Nanobody design against a Lactobacillus sorbitol porter component

The target is the PTS family glucitol/sorbitol porter component IIA from Lactobacillus.

Target sequence: MKWKAKILEVGKQAIDPRENIIIMFGNNATDELMNVSVIQEFDKDNSLDNFIFEKGDQVKINDHLYKALGAGRLVADDMKEMGHVTLVFIDQVPEQLMKNAIYLQKSDEETIPNFKVNDEIEYIHGEELN

Starting nanobody, numbered sequentially along the chain: QVQLAESGGGLVQPGGSLRLSCSASGGISDLLMVGWYRQAPGKQRELVASIYIEVPSRTNYADSVKGRFTISRDNVEKRVYLEMNNLKPEDTAVYYCNAIKRLDEYWGQGTQVTVSS

Co-folded model of the target and the binder:
């Protein structure tokens, strides 16, 4: 199963290359949340009612595929209700997970994504067929 | 519903310091963001500082307060603070706590800060 979104807006404070965290939020965010978030809008054909995401799943950002090392227990609910998830880019998952975060494997040589308007993101549950 | 309570306002001389505190009914752990806004007489309410609760390093400040004010939260997720240092007469205003929970926004009743000789 997969859910595809387009980036509508990148908040002025949404991306700091010194950090490893990007806050994703739906188009209904308040102004201050929009300022610190990357705003995503899912395709009308991708209902979030069945959204599920867990360790071993994948996130595709443009042409880059990230493997999920873990996911917080509220990710599915926050995505369904608000289009919200926090992306954490790391090489090792912490013992305790933030409730609303997806932990994505990233090597130290890589930079975090620099989202731009009209970029694409896909949340992929289960293995894609080759 | 979230109820917010501010404390720590008062009268202080220029160059002084105050610490504002905001508490939320049910604690702050379920909030997405907490912010401080201020409104001087005859002016629009403006953002002073904000903090994202789950990522407390993610903060924002108005240019007029950078380097003088610090927003933070406590480790037990009960309160958000605004440390105000080197206060100036232009900081005189009613300061409001603001919280965002899910898609809803909540406001406190405000606390007066007066900076005067």
């Amino acid at each position: 199963m997969k859910w595809k979104a387009k980036i509508l807006e990148v908040g002025k404070q949404a991306i700091d290359p010194r950090e490893n965290i990007i806050i994703m939020f739906g188009n209904n965010a308040t102004d201050e949340l929009m300022n610190v978030s990357v705003i995503q809008e899912f395709d009308k054909d991708n209902s979030l009612d069945n959204f599920i995401f867990e360790k071993g799943d994948q996130v595709k950002i443009n042409d880059h595929l990230y493997k999920a090392l873990g996911a917080g227990r509220l990710v599915a609910d926050d995505m369904k209700e608000m289009g919200h998830v926090t992306l954490v880019f790391i090489d090792q998952v912490p013992e305790q997970l933030m409730k609303n975060a997806i932990y994505l494997q990233k090597s130290d040589e890589e930079t975090i994504p620099n989202f731009k308007v009209n970029d694409e993101i896909e949340y992929i549950h289960g293995e894609e067929l080759n | 519903q979230v109820q917010l309570a501010e404390s720590g306002g008062g009268l202080v001389q220029p160059g002084g310091s105050l610490r504002l505190s905001c508490s939320a009914s049910g604690g702050i752990s379920d909030l997405l963001m907490v912010g401080w806004y201020r409104q001087a007489p005859g002016k629009q309410r403006e953002l002073v500082a904000s903090i994202y609760i789950e990522v407390p390093s993610r903060t924002n400040y108005a240019d007029s307060v950078k380097g003088r004010f610090t927003i933070s939260r406590d480790n037990v997720e009960k309160r958000v603070y605004l440390e105000m240092n080197n206060l100036k007469p232009e900081d005189t205003a009613v300061y409001y706590c603001n919280a965002i929970k899910r898609l809803d926004e909540y406001w406190g009743q405000g606390t007066q800060v007066t900076v005067s000789s």

The structures and the direction of each change in binding come from computation, and no measurement has confirmed them.

We begin with Y52Q, S57N and R102F in the nanobody. In CDR2, Y52 rests against the target's I23 and L33 and hydrogen bonds to H84, while S57 grazes E19. In CDR3, R102 forms a salt bridge with the target's E81. Predicted binding is greatly reduced, so the starting design remains the parent, our best so far. Q52 touches only the target's V36, N57 has no steady partner, and F102 lies against M82. Losing both hydrophobic contact and a charge pair probably explains the drop.

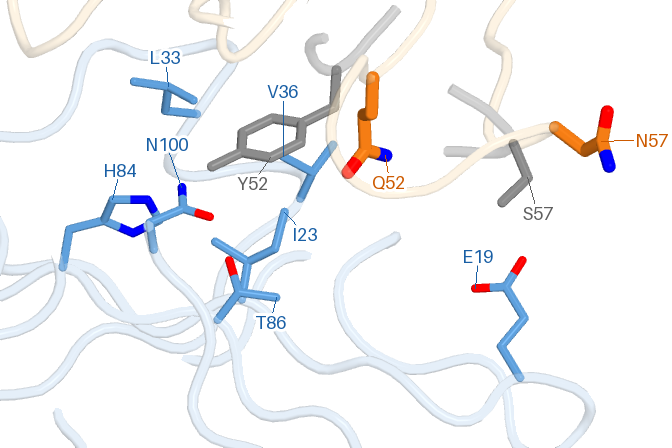
Y52Q and S57N near target E19, I23, L33, V36 and H84, with old side chains gray, new ones orange and target residues blue. Throughout, dashed lines are the polar contacts of just the one model drawn; the text counts only contacts that most of the models share.

Next come L32A and R58S. L32, in CDR1, sits against the target's F25, L33 and M82. R58, in CDR2, hydrogen bonds to the target backbone at A14 and I21, pairs with E19 and touches V36. The variant scores far below the parent. A32 only brushes the target's L33 and S58 makes no lasting contact, so both side chains seem too short.

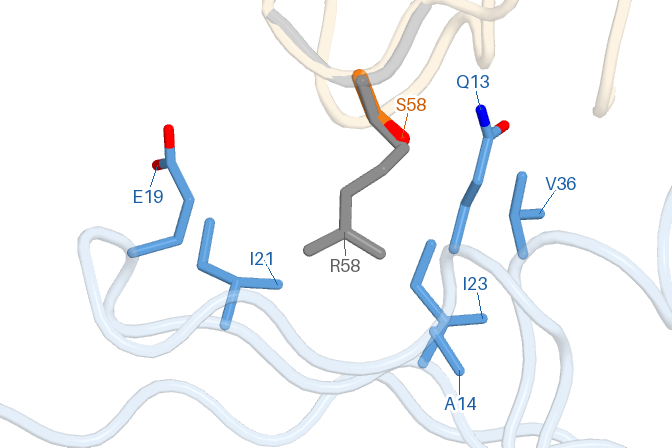
R58S near target A14, E19, I21 and V36.

Now take R58K and R102K, at the arginines that pair with the target's E19 and E81. This design is expected to be a stronger binder and becomes the parent. Both salt bridges survive. K58 keeps the backbone bond to A14 and leans on I23, while K102 adds contact with M82. Lysine may fit these sites well because it offers a slim hydrocarbon stem along with its charge.

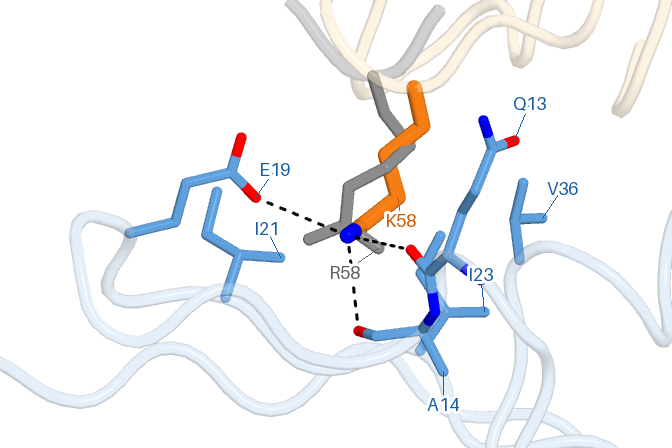
R58K near target A14, E19, I21 and I23.

The following step combines S50L, Y52W and L103T. S50, in CDR2, hydrogen bonds to the target's E32, Y52 still contacts I23, L33 and H84, and L103, in CDR3, covers F25, N28 and M82. The set is computed to be strongly unfavorable. W52 spreads over the target's I23, F25, L33 and V36, but L50 cannot make the hydrogen bond and T103 retains only M82. The nanobody's L32, M33 and L47 also lose contacts, suggesting that the added bulk displaces its neighbors.

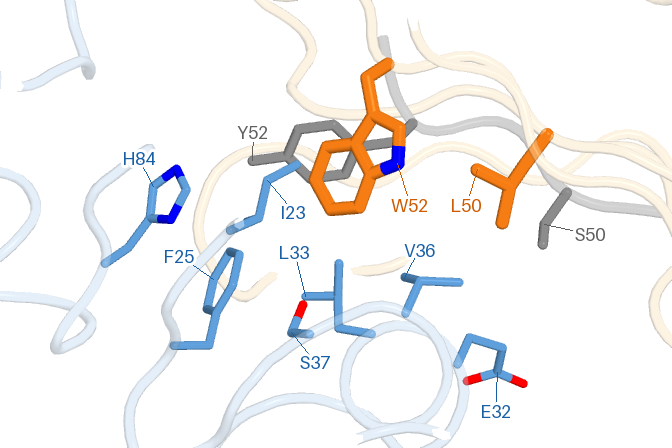
Y52W and S50L near target I23, F25, E32, L33 and V36.

With K58R and T59K, we change the lysine at the target's A14, E19 and I23 and a threonine that skims Q13. Predicted binding is essentially unchanged, and the parent stays. R58 keeps the salt bridge and trades the I23 contact for a backbone bond to I21, while K59 remains peripheral. Either long, positive side chain appears workable at 58.

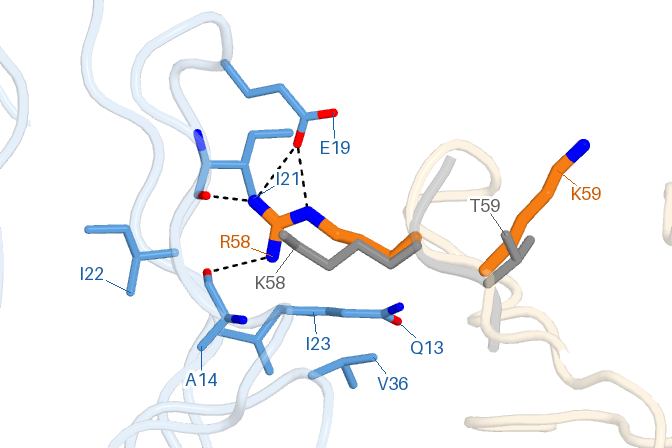
K58R and T59K near target Q13, A14, E19, I21 and I23.

Then we try P56G, K58R and K102G. P56, in CDR2, has no stable contact, K58 pairs with the target's E19, and K102 engages E81 and M82. The result is far inferior by the score. R58 still holds E19 and G56 touches nothing, but G102 loses the E81 salt bridge. That loss is a likely cause, though two new glycines may also loosen the loops.

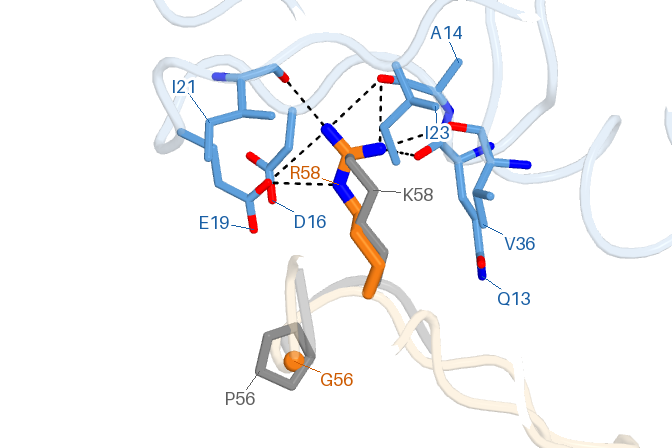
K58R and P56G near target Q13, A14, E19 and I23.

Consider E54L, V55P and L103F. In CDR2, E54 lightly touches the target's M98, K99 and N100, and V55 meets I21. L103 lies over F25, N28 and M82. We get a design expected to be a much weaker binder. L54 reaches the target's N100 and P55 shifts to M98, leaving I21 to the nanobody's P56, while F103 gives up F25. A reshaped CDR2, a poorly fitting ring, or both could be responsible.

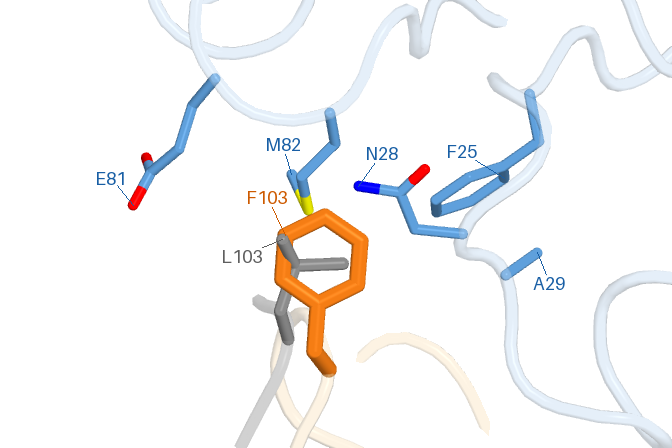
L103F near target F25, N28 and M82.

We turn to CDR1 with S29A and D30P. Both residues hold the target's K99, S29 by a backbone hydrogen bond and D30 by a salt bridge. This pair scores below the parent. A29 preserves the backbone bond, but P30 hardly reaches K99, so the lysine's lost acidic partner is a plausible reason.

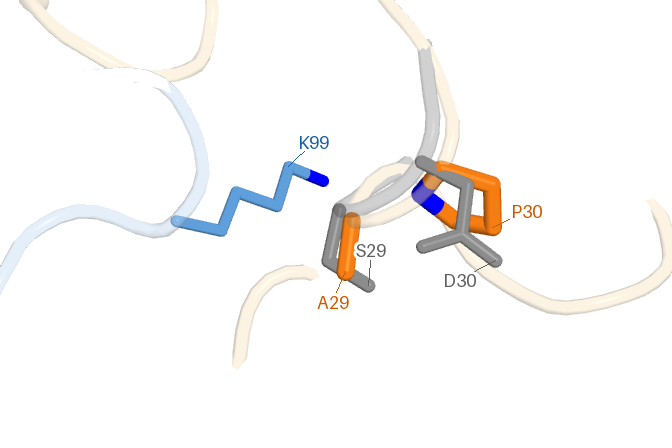
S29A and D30P near target K99.

Next are E54D and I100T. E54 lies at the fringe of the target's M98 to N100 loop, and I100, in CDR3, rests on T30 and L33. The variant scores about level with the parent and is not kept. D54 stays at the fringe and T100 makes only faint contact, suggesting that isoleucine's hydrophobic contact matters little here.

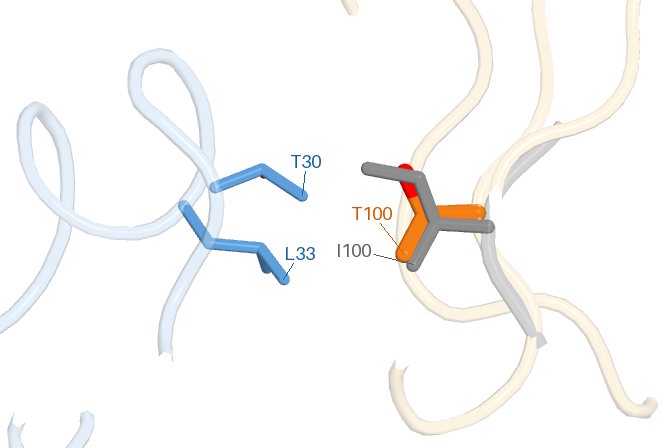
I100T near target T30 and L33.

Now we make Y52V, I100Q and E105Q. Y52 contacts the target's I23, L33 and H84, I100 contacts T30 and L33, and E105, in CDR3, has no regular partner. Predicted binding is improved, and all three are carried forward. V52 fits against the target's I23 and V36, Q100 adds a hydrogen bond to T30, and Q105 brushes T30. A compact hydrophobic residue, a new polar bond and less negative charge near an acidic surface could each contribute.

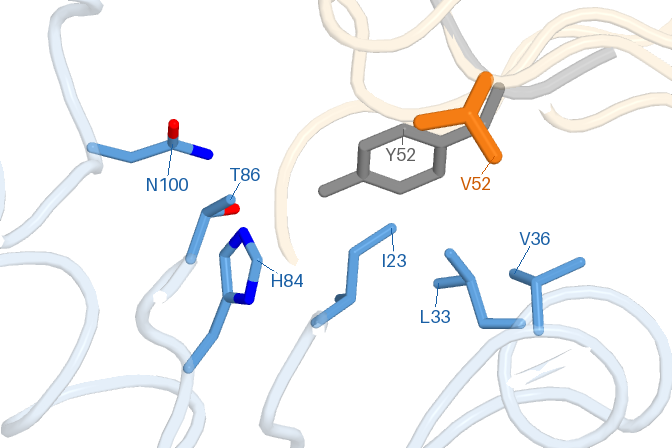
Y52V near target I23, L33, V36 and H84.

On this parent we try L32I and D104T. L32 now touches the target's F25 and M82, while D104, in CDR3, makes no steady contact. The pair is computed to be favorable and gives us a new parent. I32 regains the target's L33. The framework residues Y37 and N60 form hydrogen bonds to the target's E32, and N60 also bonds to N35, although V52 and Q100 lose some contact. The nanobody may be settling differently, or benefiting from one less acid, and we cannot credit either change alone.

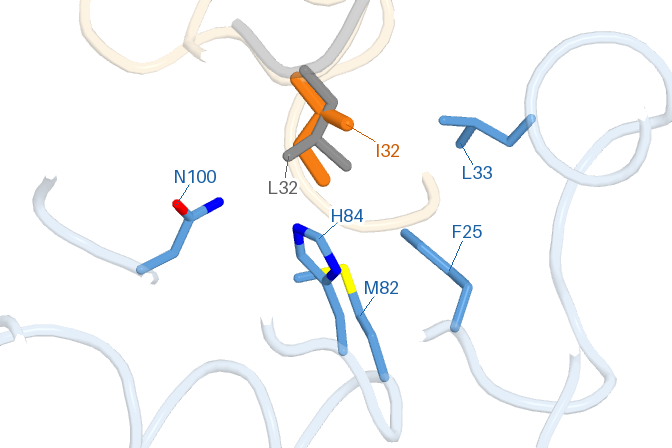
L32I near target F25, L33 and M82.

The next step is S57N, Q100E and K102T. S57 grazes the target's E19, Q100 lightly touches F25, T30 and L33, and K102 now forms salt bridges with both D78 and E81. Predicted binding is sharply reduced. N57 bonds to E19 and E100 to T30, but T102, though still against E81 and M82, cannot pair with the acids. The new hydrogen bonds apparently fail to offset a shift toward negative charge.

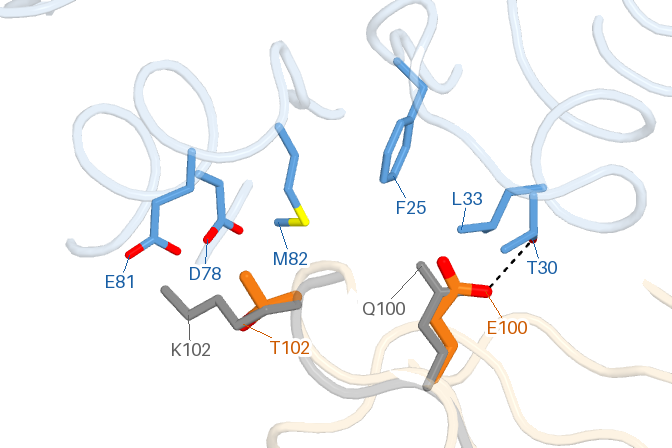
K102T and Q100E near target T30, L33, D78, E81 and M82.

Back in CDR1, we make S29A and I32W. S29 bonds through its backbone to the target's K99, and I32 sits among F25, L33 and M82. The design scores far below the parent. A29 keeps its bond, while W32 exchanges L33 for H84. The nanobody's K102 loses the target's D78 and M82, and L103 loses N28, so the large ring probably crowds CDR3.

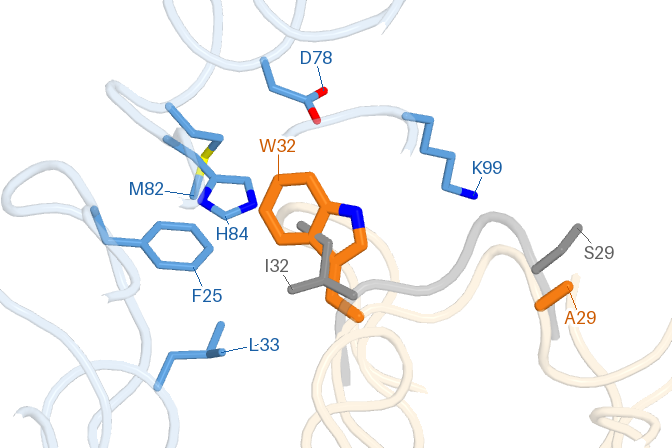
I32W and S29A near target F25, L33, M82, H84 and K99.

Now consider I32L and K58H. I32 contacts the target's F25, L33 and M82, and K58 engages A14, E19, I23 and V36. This combination is computed to be highly unfavorable. L32 lets go of L33. H58 keeps I23 and V36, but loses the A14 bond and makes only a hydrogen bond to E19. Histidine, shorter and mostly neutral, is probably a poor substitute for lysine here.

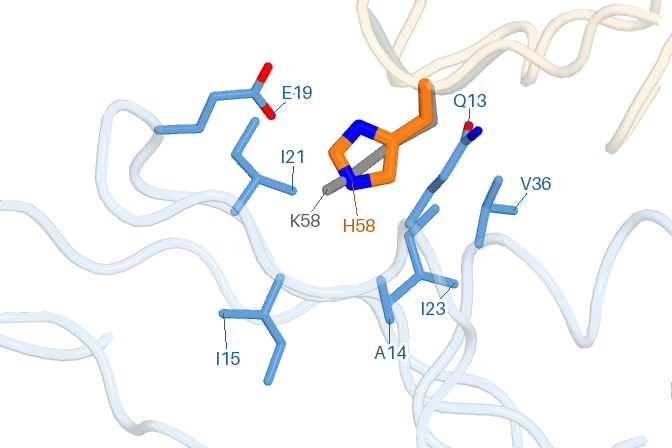
K58H near target A14, E19, I23 and V36.

Then come S29N and V52I, where S29 has its backbone bond to the target's K99 and V52 rests on I23. The variant is expected to be a weaker binder. I52 touches both I23 and V36, but N29 no longer makes the K99 bond. That loss may be the cause, or position 52 may have little room to spare.

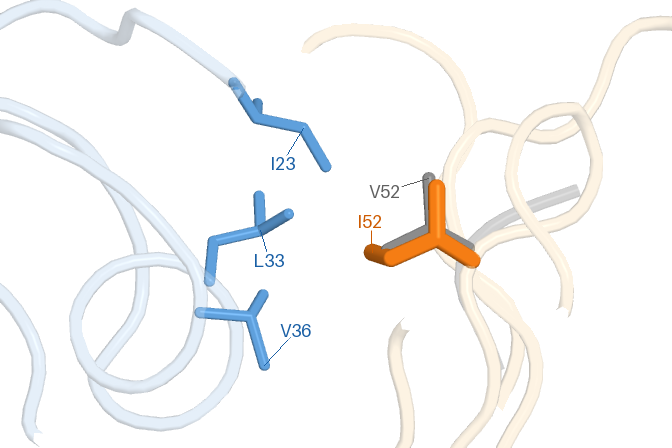
V52I near target I23, L33 and V36.

We follow with V52Y and Q100T. V52 meets the target's I23, and Q100 skims F25, T30 and L33. The result is much inferior by the score. Y52 contacts I23 and L33 and hydrogen bonds to the target's H84, T86 and N100, while T100 stays marginal and the nanobody's V55 loses I23. The contacts do not explain so large a drop. Since threonine at 100 was tolerated earlier, tyrosine's bulk is the likelier cause.

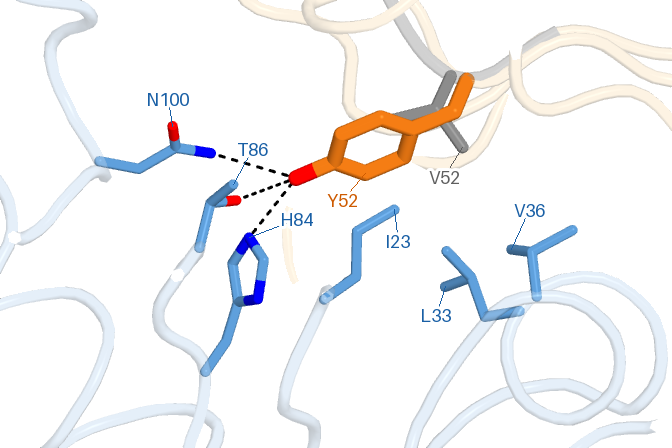
V52Y near target I23, L33, H84, T86 and N100.

Take S29G and D30E, again at the backbone bond and salt bridge to the target's K99. Predicted binding is about the same, so we keep the parent. G29 maintains the backbone bond. E30 leaves K99 and grazes the target's R73, but the nanobody's E77 takes over the salt bridge, which may compensate.

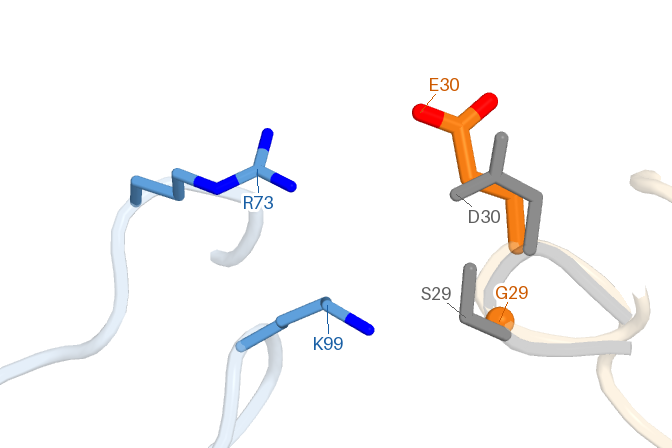
S29G and D30E near target R73 and K99.

We also try I32L and T59A. I32 touches the target's F25, L33 and M82, and T59 brushes Q13 and V36. The variant scores on a par with the parent and is not adopted. L32 retains F25 and M82, and A59 stays at the edge by V36. Leucine thus seems nearly as suitable as isoleucine, which points to K58H as the main problem when it accompanied I32L.

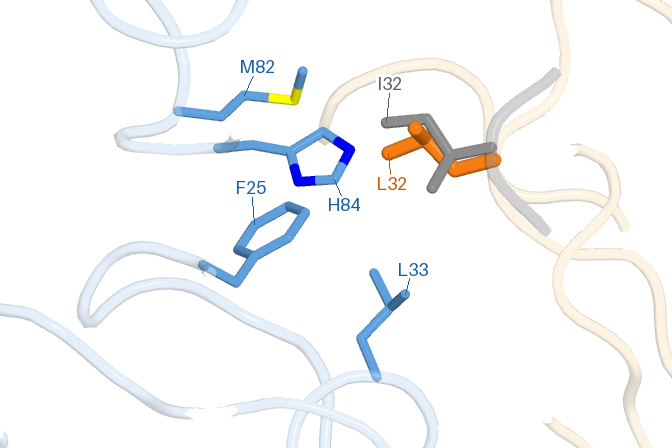
I32L near target F25, L33 and M82.

The best design overall carries L32I, Y52V, R58K, I100Q, R102K, D104T and E105Q. It scores far above the starting nanobody, and its interface is modelled with confidence.

Final sequence: QVQLAESGGGLVQPGGSLRLSCSASGGISDLIMVGWYRQAPGKQRELVASIVIEVPSKTNYADSVKGRFTISRDNVEKRVYLEMNNLKPEDTAVYYCNAQKKLTQYWGQGTQVTVSS

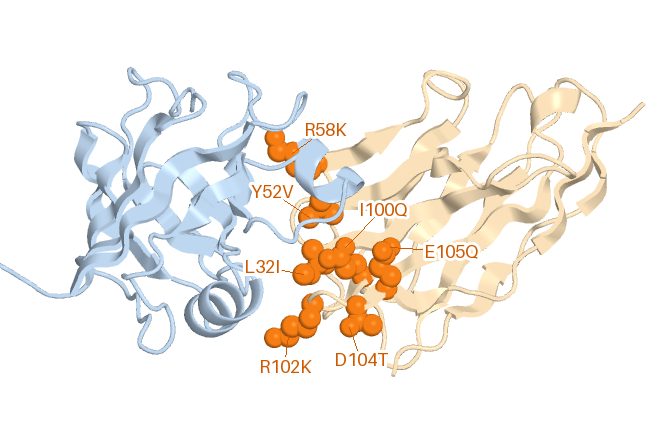
The final complex, with the target pale blue, the nanobody pale orange and side chains that differ from the start as orange spheres.

So what does this target want? The predictions favor a hydrophobic center flanked by charge pairs. In the center, they favor isoleucine or leucine at nanobody position 32 against the target's F25 and M82, a compact valine at 52 against I23, and leucine at 103 against N28 and M82. On the flanks, they favor lysine or arginine at 58 for the target's E19 and A14 backbone, lysine at 102 for D78 and E81, and an acid plus the backbone at 29 for K99. The nanobody's M33, Y37, L47 and N60 support the modelled interface around the target's E32, and V55 covers I21 and I23.

The predictions argue against large rings at 32, 52 or 103, alanine at 32, and any loss of positive charge at 58 or 102, while positions 59 and 100 look more forgiving. Because the changes came in groups, these preferences are inferences, but they suggest that good fit and matched charge count for more here than simply adding contacts.